Target, a VOC family protein from Paenibacillus: MEFHHIGMAVNNIKQYYNNYLMLFGFNEITPIKILESQKVKIAYAINNQGVKIELIEALDETSPAYNVLRRRNGGLYHLGFTTPELLKDIEMLKQIGFRVVSLGEDVAFLLAPTMELYELVED

Starting binder, a nanobody of 121 residues: QVQLQESGGGLVQPGGSLRLSCAASGRLPSDAVASWFRQAPGKEREFVAVAIWILDIIFYADSVQGRFTVSRDDAKNTVYLQMNSLKPEDTAVYYCAILIRVNNVTWLEYWGQGTQVTVSA

A model of the two together, with the target as the first chain:
Amino acid sequence: MEFHHIGMAVNNIKQYYNNYLMLFGFNEITPIKILESQKVKIAYAINNQGVKIELIEALDETSPAYNVLRRRNGGLYHLGFTTPELLKDIEMLKQIGFRVVSLGEDVAFLLAPTMELYELVED
Amino acid sequence: QVQLQESGGGLVQPGGSLRLSCAASGRLPSDAVASWFRQAPGKEREFVAVAIWILDIIFYADSVQGRFTVSRDDAKNTVYLQMNSLKPEDTAVYYCAILIRVNNVTWLEYWGQGTQVTVSA
Repeated sequence: MEFHHIGMAVNNIKQYYNNYLMLFGFNEITPIKILESQKVKIAYAINNQGVKIELIEALDETSPAYNVLRRRNGGLYHLGFTTPELLKDIEMLKQIGFRVVSLGEDVAFLLAPTMELYELVED
Repeated sequence: QVQLQESGGGLVQPGGSLRLSCAASGRLPSDAVASWFRQAPGKEREFVAVAIWILDIIFYADSVQGRFTVSRDDAKNTVYLQMNSLKPEDTAVYYCAILIRVNNVTWLEYWGQGTQVTVSA
């Protein structure tokens, strides 16, 4: 597994990026992309070391990120990793107390025993 | 230890709404994970939604995204599934499931007996 990104729920992608992340060396931002399956807008803010922060804005109240924004006013949401063997890594993580909470074709979300959200993306 | 009772199912016309309830017999811990599943006749059980209350995160199946909403009432120890814009393909027995962490590697999984939802003209 390889580290890929830190997911962060924000009220407005452009505003958060311009007001805060640019000040901390995140000088590149990808175009905003709509992910209809999760009802979110996303963009990656990237620093000169290749660290990616995934900025996630909920489109409406049906988004998984909506309650993070409404109840906590946003914040760090999940850690994202890539894996060449998604199903194998899922089985190993389950043995140490991770619980699968969402499973797609190439993506899984898992809940750690310490209650942190992890995303695995098959590459 | 924990008993779950679903209610609120019934017969509804396409485009209608229903609210399912899942009442727990005891207080649910703050780190409990609540899920809804459904099973149509002759089909495998299908994921509908999962709520991770301590994180304020809810995932929905693609087939219900935008139409169904999960909520809870802590005072009543009850989880809800609000189902709007119902379609015939939503016809199924709906099950509530609650996951409670025992330790860092073990989860207890509790299921209700199910409630029938039928969407028919």

The site combined a largely hydrophobic patch on the target's strands (V101, F109, L111, M115, L117) with basic side chains, the helical R71 and R72 and the strand residue R99. The nanobody met the patch chiefly through CDR2, while CDR3 lay against R99 and the P113 loop. Numbering is sequential along each chain rather than following an antibody scheme.

All structures and binding effects described here were computed, not measured. Each variant was made from, and compared with, the best design so far, called the template.

## Variant 1: D31E+I58L

The verdict on D31E+I58L was a predicted loss. The binder's D31, in CDR1, had rested against target M115, while I58, in CDR2, had only grazed target S63, P64 and N67. One mutation lengthened an acid and the other moved a branch point. Both were conservative, yet the variant had no reliable pose, and the old contacts did not explain why.

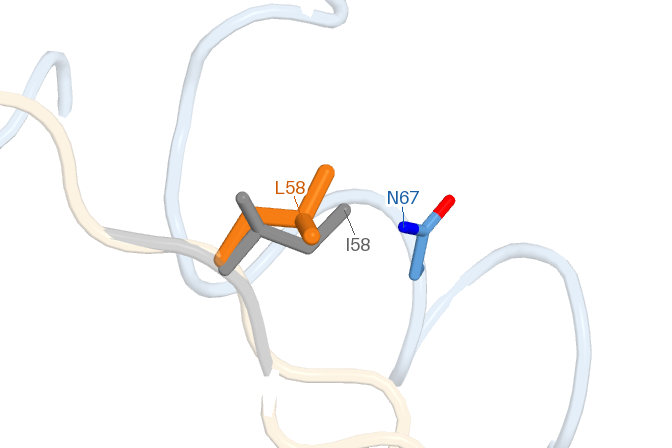
Binder mutation I58L beside target N67, with the old side chain gray, the new one orange and target residues blue. Here and below, any dashes link polar atoms that lie close in one sampled model; the text follows the consensus of the predictions, so the two can differ.

## Variant 2: F59V

Predicted binding after F59V deteriorated sharply. The binder's F59, in CDR2, had lain against target P64, V101, S102, F109 and L117, and no dependable pose emerged with valine. Valine is hydrophobic too, but probably lacked the reach and flat face needed to span these residues.

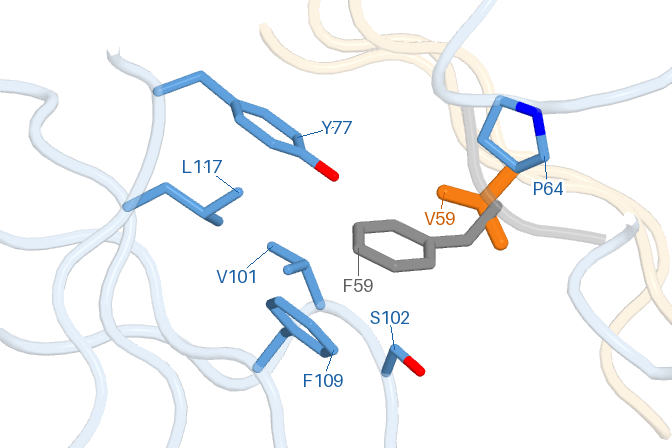
Binder mutation F59V with target P64, Y77, V101, S102, F109 and L117.

## Variant 3: I52D

If I52D were made, binding would be expected to suffer badly. The binder's I52, also in CDR2, had nestled against target V101 and L111, whereas the aspartate variant could not be placed reliably. Burying a carboxylate there would presumably strip away its water without supplying a polar partner.

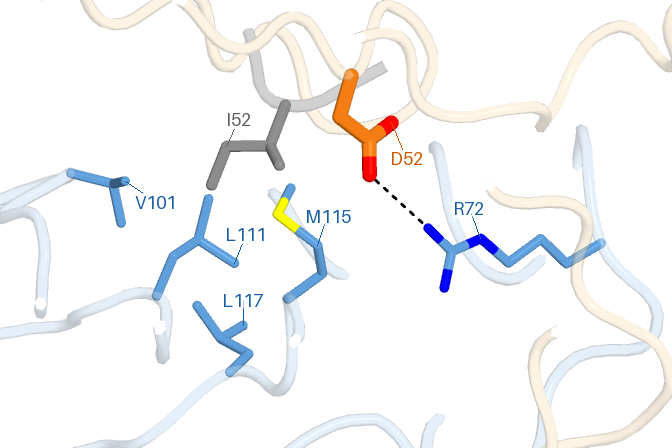
Binder mutation I52D with target R72, V101, L111, M115 and L117.

## Variant 4: F59Y+V105A

Following F59Y+V105A, the binder was predicted to bind far more weakly. Tyrosine added a hydroxyl to the ring that had occupied the hydrophobic patch, and alanine shortened a CDR3 side chain that had touched target I96. The hydroxyl may have fitted poorly, but with two mutations and no trustworthy pose, the cause remained open.

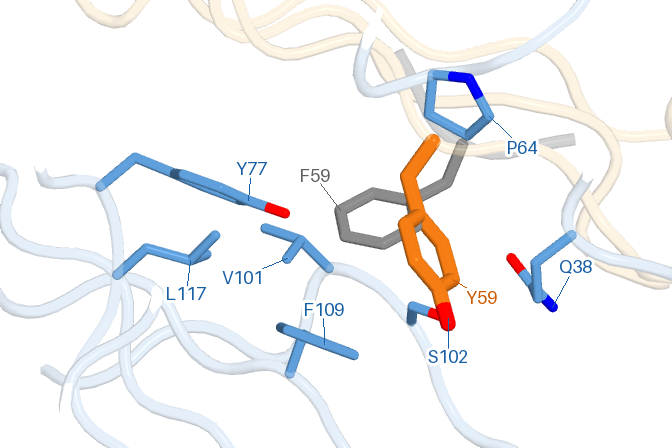
Binder mutation F59Y with target Q38, P64, Y77, V101, S102, F109 and L117.

## Variant 5: I54V

For I54V, the predicted verdict was neutral. The binder's I54, in CDR2, had only brushed target M115, and valine did likewise. The deleted methyl group apparently contributed little at so marginal a contact. The template kept its isoleucine.

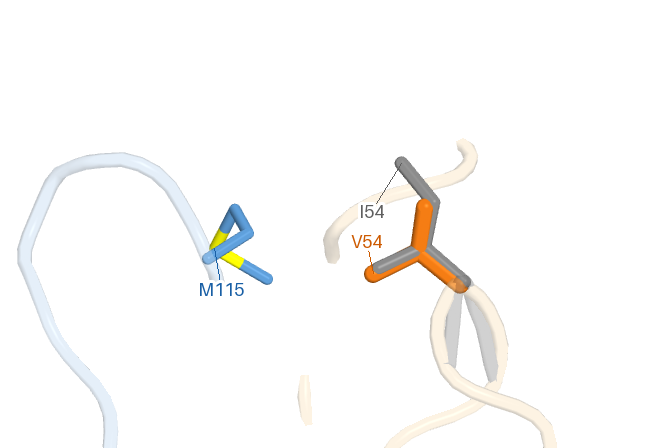
Binder mutation I54V beside target M115.

## Variant 6: D31N+L99P

Modelled binding after D31N+L99P declined, and the pose became uncertain. Asparagine removed a charge beside target M115, while proline replaced a CDR3 leucine that had leaned on target R99. Proline restricts the backbone and lacks an amide hydrogen, so it may have disturbed the base of CDR3, although this pair did not isolate its effect.

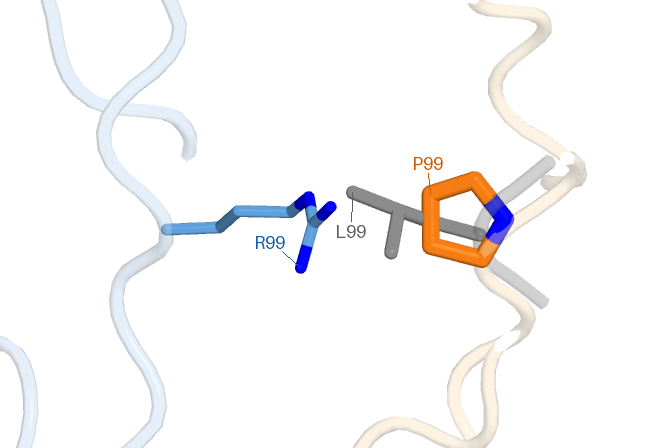
Binder mutation L99P beside target R99.

## Variant 7: F59W

With F59W, binding would be severely compromised, according to the prediction. Tryptophan preserved aromatic character, yet gave no credible pose in place of phenylalanine's contacts with target P64, V101, F109 and their neighbours. Taken with F59V, this suggested a space of fairly definite shape, which a smaller side chain underfilled and a double ring overcrowded.

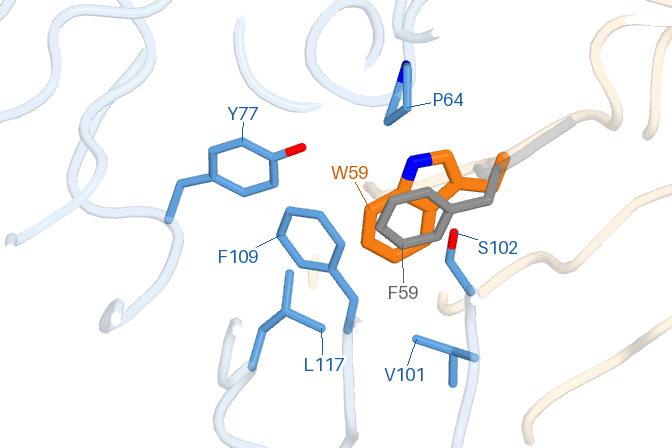
Binder mutation F59W with target P64, Y77, V101, S102, F109 and L117.

## Variant 8: L55R+L99W

Following L55R+L99W, the binder was predicted to hold the target more strongly. In CDR2, L55 had formed a backbone hydrogen bond to target R72. The new arginine instead lay against target M115 and made a salt bridge with E116, while the binder's I54 took up a backbone bond to R72. In CDR3, W99 rested on target R99 as leucine had, though the binder's W107 lost contact with target L111.

Arginine's long stem and charged tip suited a methionine next to a glutamate, and an indole offers a broad face to an arginine. Either mutation could have supplied the gain, and both entered the template.

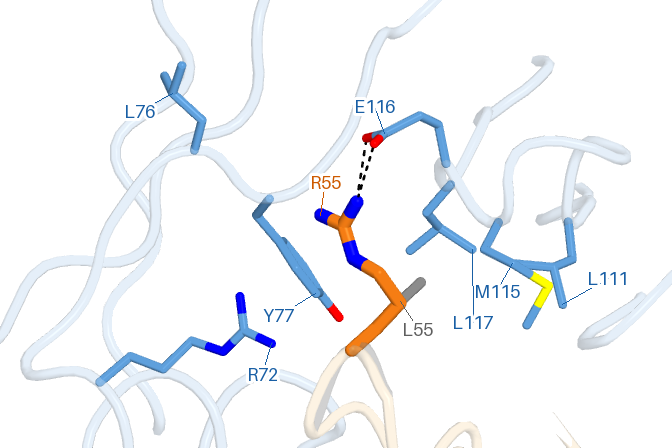
Binder mutation L55R with target R72, L76, Y77, L111, M115, E116 and L117.

## Variant 9: F59W+E109A

The verdict on F59W+E109A was a large predicted loss, with no reliable pose. The binder's E109, in CDR3, had formed a salt bridge with target R99, which alanine could not make. Since F59W alone had been very costly in the earlier template, this variant could not establish what the bridge was worth.

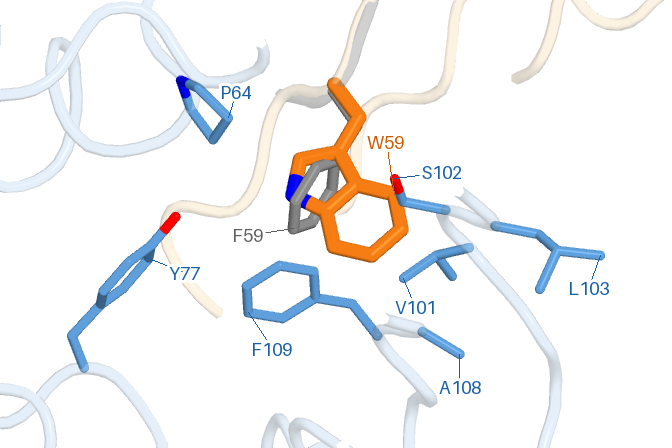
Binder mutation F59W, with the variant laid onto the earlier design's pose, among target P64, Y77, V101, S102, L103, A108 and F109.

## Variant 10: I54W

Computed binding after I54W fell steeply, and no convincing pose remained. In this template, the binder's I54 sat against target M115 and hydrogen-bonded through its backbone to R72. Valine had been tolerated earlier, so the likely difficulty was bulk: an indole may have displaced the loop and its backbone bond.

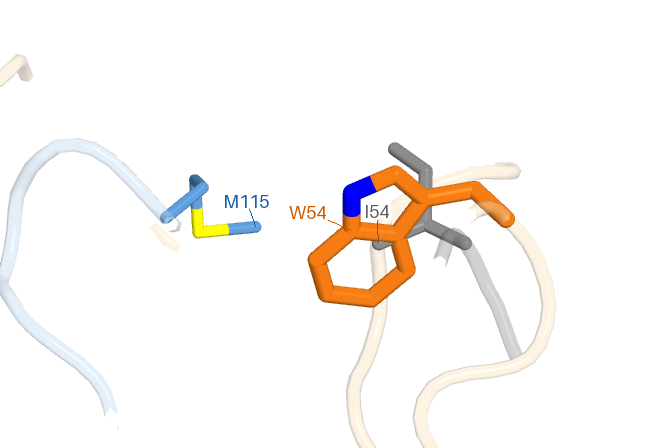
Binder mutation I54W beside target M115.

## Variant 11: I52G

If I52G were made, binding would be expected to weaken greatly. Glycine removed the side chain that had met target V101 and L111, and the variant could not be positioned with confidence. It may also have loosened CDR2. Together with I52D, this suggested that the position needed nonpolar bulk, beyond the mere absence of charge.

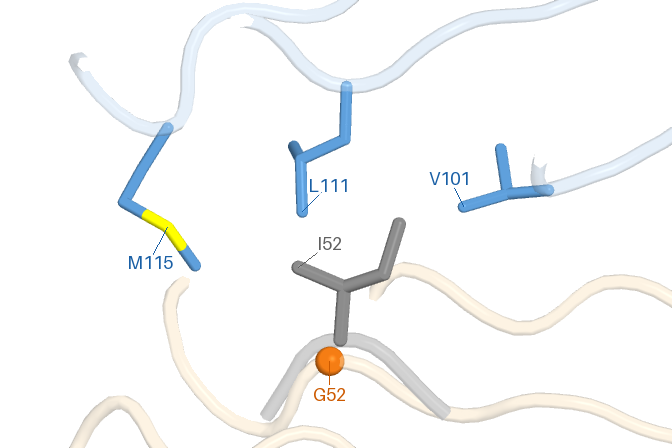
Binder mutation I52G, with the variant laid onto the earlier design's pose, near target V101, L111 and M115.

## Variant 12: R55Q+F59L

Following R55Q+F59L, predicted binding was much weaker and the pose unresolved. Glutamine gave up the charge that had paired with target E116, and leucine removed the ring from the patch around target V101 and F109. The result fitted the earlier sensitivity of binder position 59, but either mutation could have contributed.

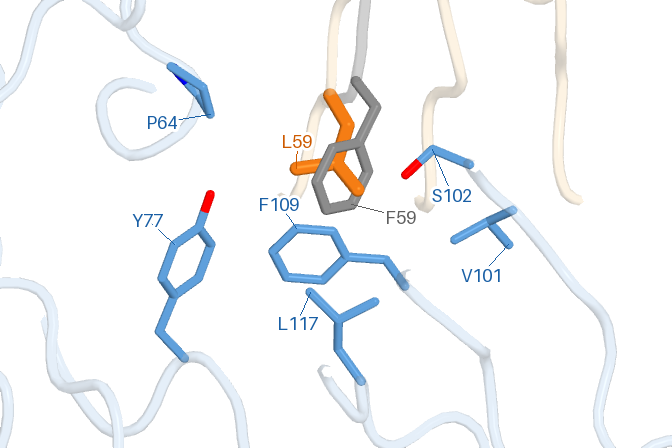
Binder mutation F59L with target P64, Y77, V101, S102, F109 and L117.

## Variant 13: F59D+V105D

For F59D+V105D, the predicted verdict was a heavy loss, again without a dependable pose. The binder's V105 had only skimmed target Q95, I96 and G97, whereas F59 had been well embedded. A short, charged side chain in place of the ring seemed the likelier cause, although the two aspartates were not examined separately.

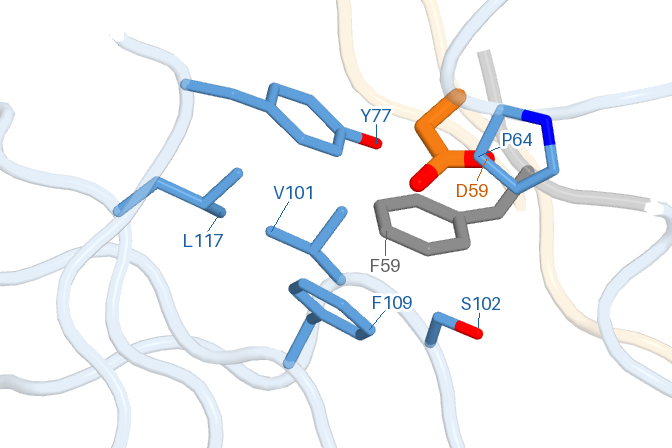
Binder mutation F59D with target P64, Y77, V101, S102, F109 and L117.

## Variant 14: R101P

Predicted binding after R101P improved. The binder's R101, in CDR3, had hydrogen-bonded to the backbone of target P113 and lain against P113 and M115; proline made only glancing contact with both. Elsewhere, binder V33, D56 and N104 gained contacts with target M115, R72 and T114, respectively, while binder I52 lost target V101 and R55 lost M115.

The local contacts did not explain the gain. Proline may have stiffened CDR3 in a useful shape, or removing the long arginine may have let neighbouring residues settle closer. R101P joined the template.

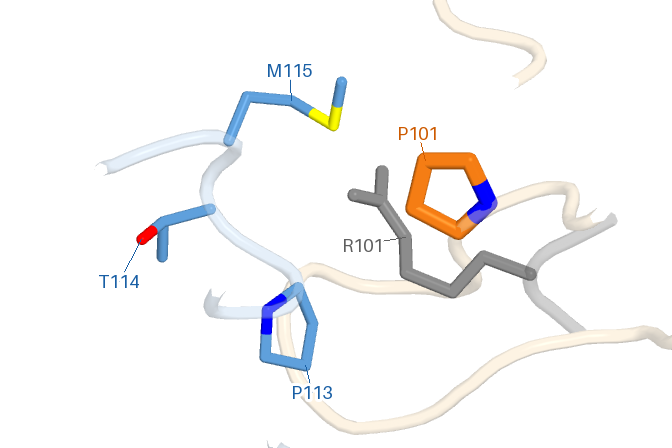
Binder mutation R101P with target P113, T114 and M115.

## Variant 15: D31N+V105T

With D31N+V105T, binding would be expected to strengthen. The binder's D31 and V105 had by now only light contacts, whereas N31 settled against target M115 and T105 against target I96. Binder R55 regained M115, I57 reached target P64, and framework Q65 added a hydrogen bond to target T62. The recent contacts of binder D56 with R72 and N104 with T114 receded.

A neutral amide may sit beside methionine more comfortably than a carboxylate, and threonine keeps valine's shape while adding a hydroxyl that water can solvate. Neither could be credited alone, and both were kept. The presence of D31N here also made L99P the likelier source of the loss in variant 6, though the templates differed.

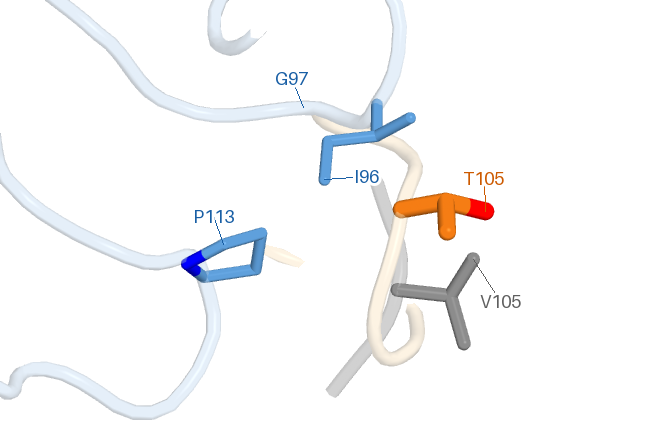
Binder mutation V105T with target I96, G97 and P113.

## The resulting design

The best design overall carried D31N+L55R+L99W+R101P+V105T: QVQLQESGGGLVQPGGSLRLSCAASGRLPSNAVASWFRQAPGKEREFVAVAIWIRDIIFYADSVQGRFTVSRDDAKNTVYLQMNSLKPEDTAVYYCAIWIPVNNTTWLEYWGQGTQVTVSA

Its predicted binding was far better than that of the starting nanobody, with moderate confidence in the modelled interface. In this model, binder R55 hydrogen-bonded to the backbone of target Y77 and M115, and its salt bridge with E116 was no longer seen.

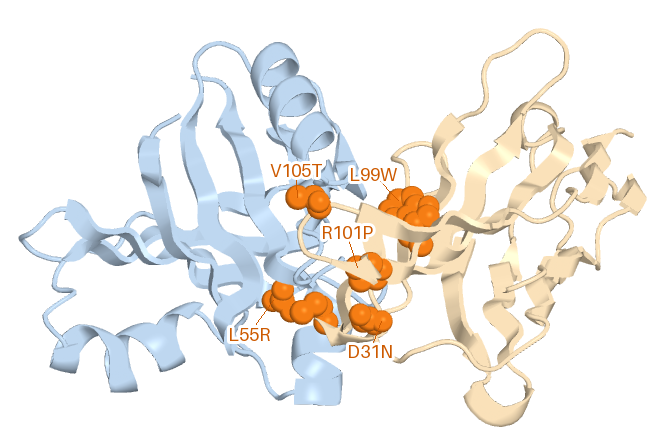
The whole final complex, with the target pale blue, the binder pale orange and side chains that differ from the start as orange spheres.

## What the target asked of a binder

The predictions favored a closely fitted hydrophobic centre in CDR2: phenylalanine at binder position 59, against target P64, V101, F109 and L117, and isoleucine at 52, against target V101 and L111. Every variant altering either lost heavily. Position 54 accepted a modest branched side chain beside target M115.

Around this centre, binder D56 paired with target R71 and R72, binder E109 paired with target R99, and binder W107 lay against target R99, L111 and M115. These contacts persisted, though none was tested in isolation.

The predicted gains came at the margins, from proline at binder position 101, arginine at 55 together with tryptophan at 99, and small, neutral polar residues at 31 and 105 together. The predictions argued against shrinking or enlarging the ring at 59, placing an acid or glycine at 52, putting tryptophan at 54 and, less certainly, putting proline at 99.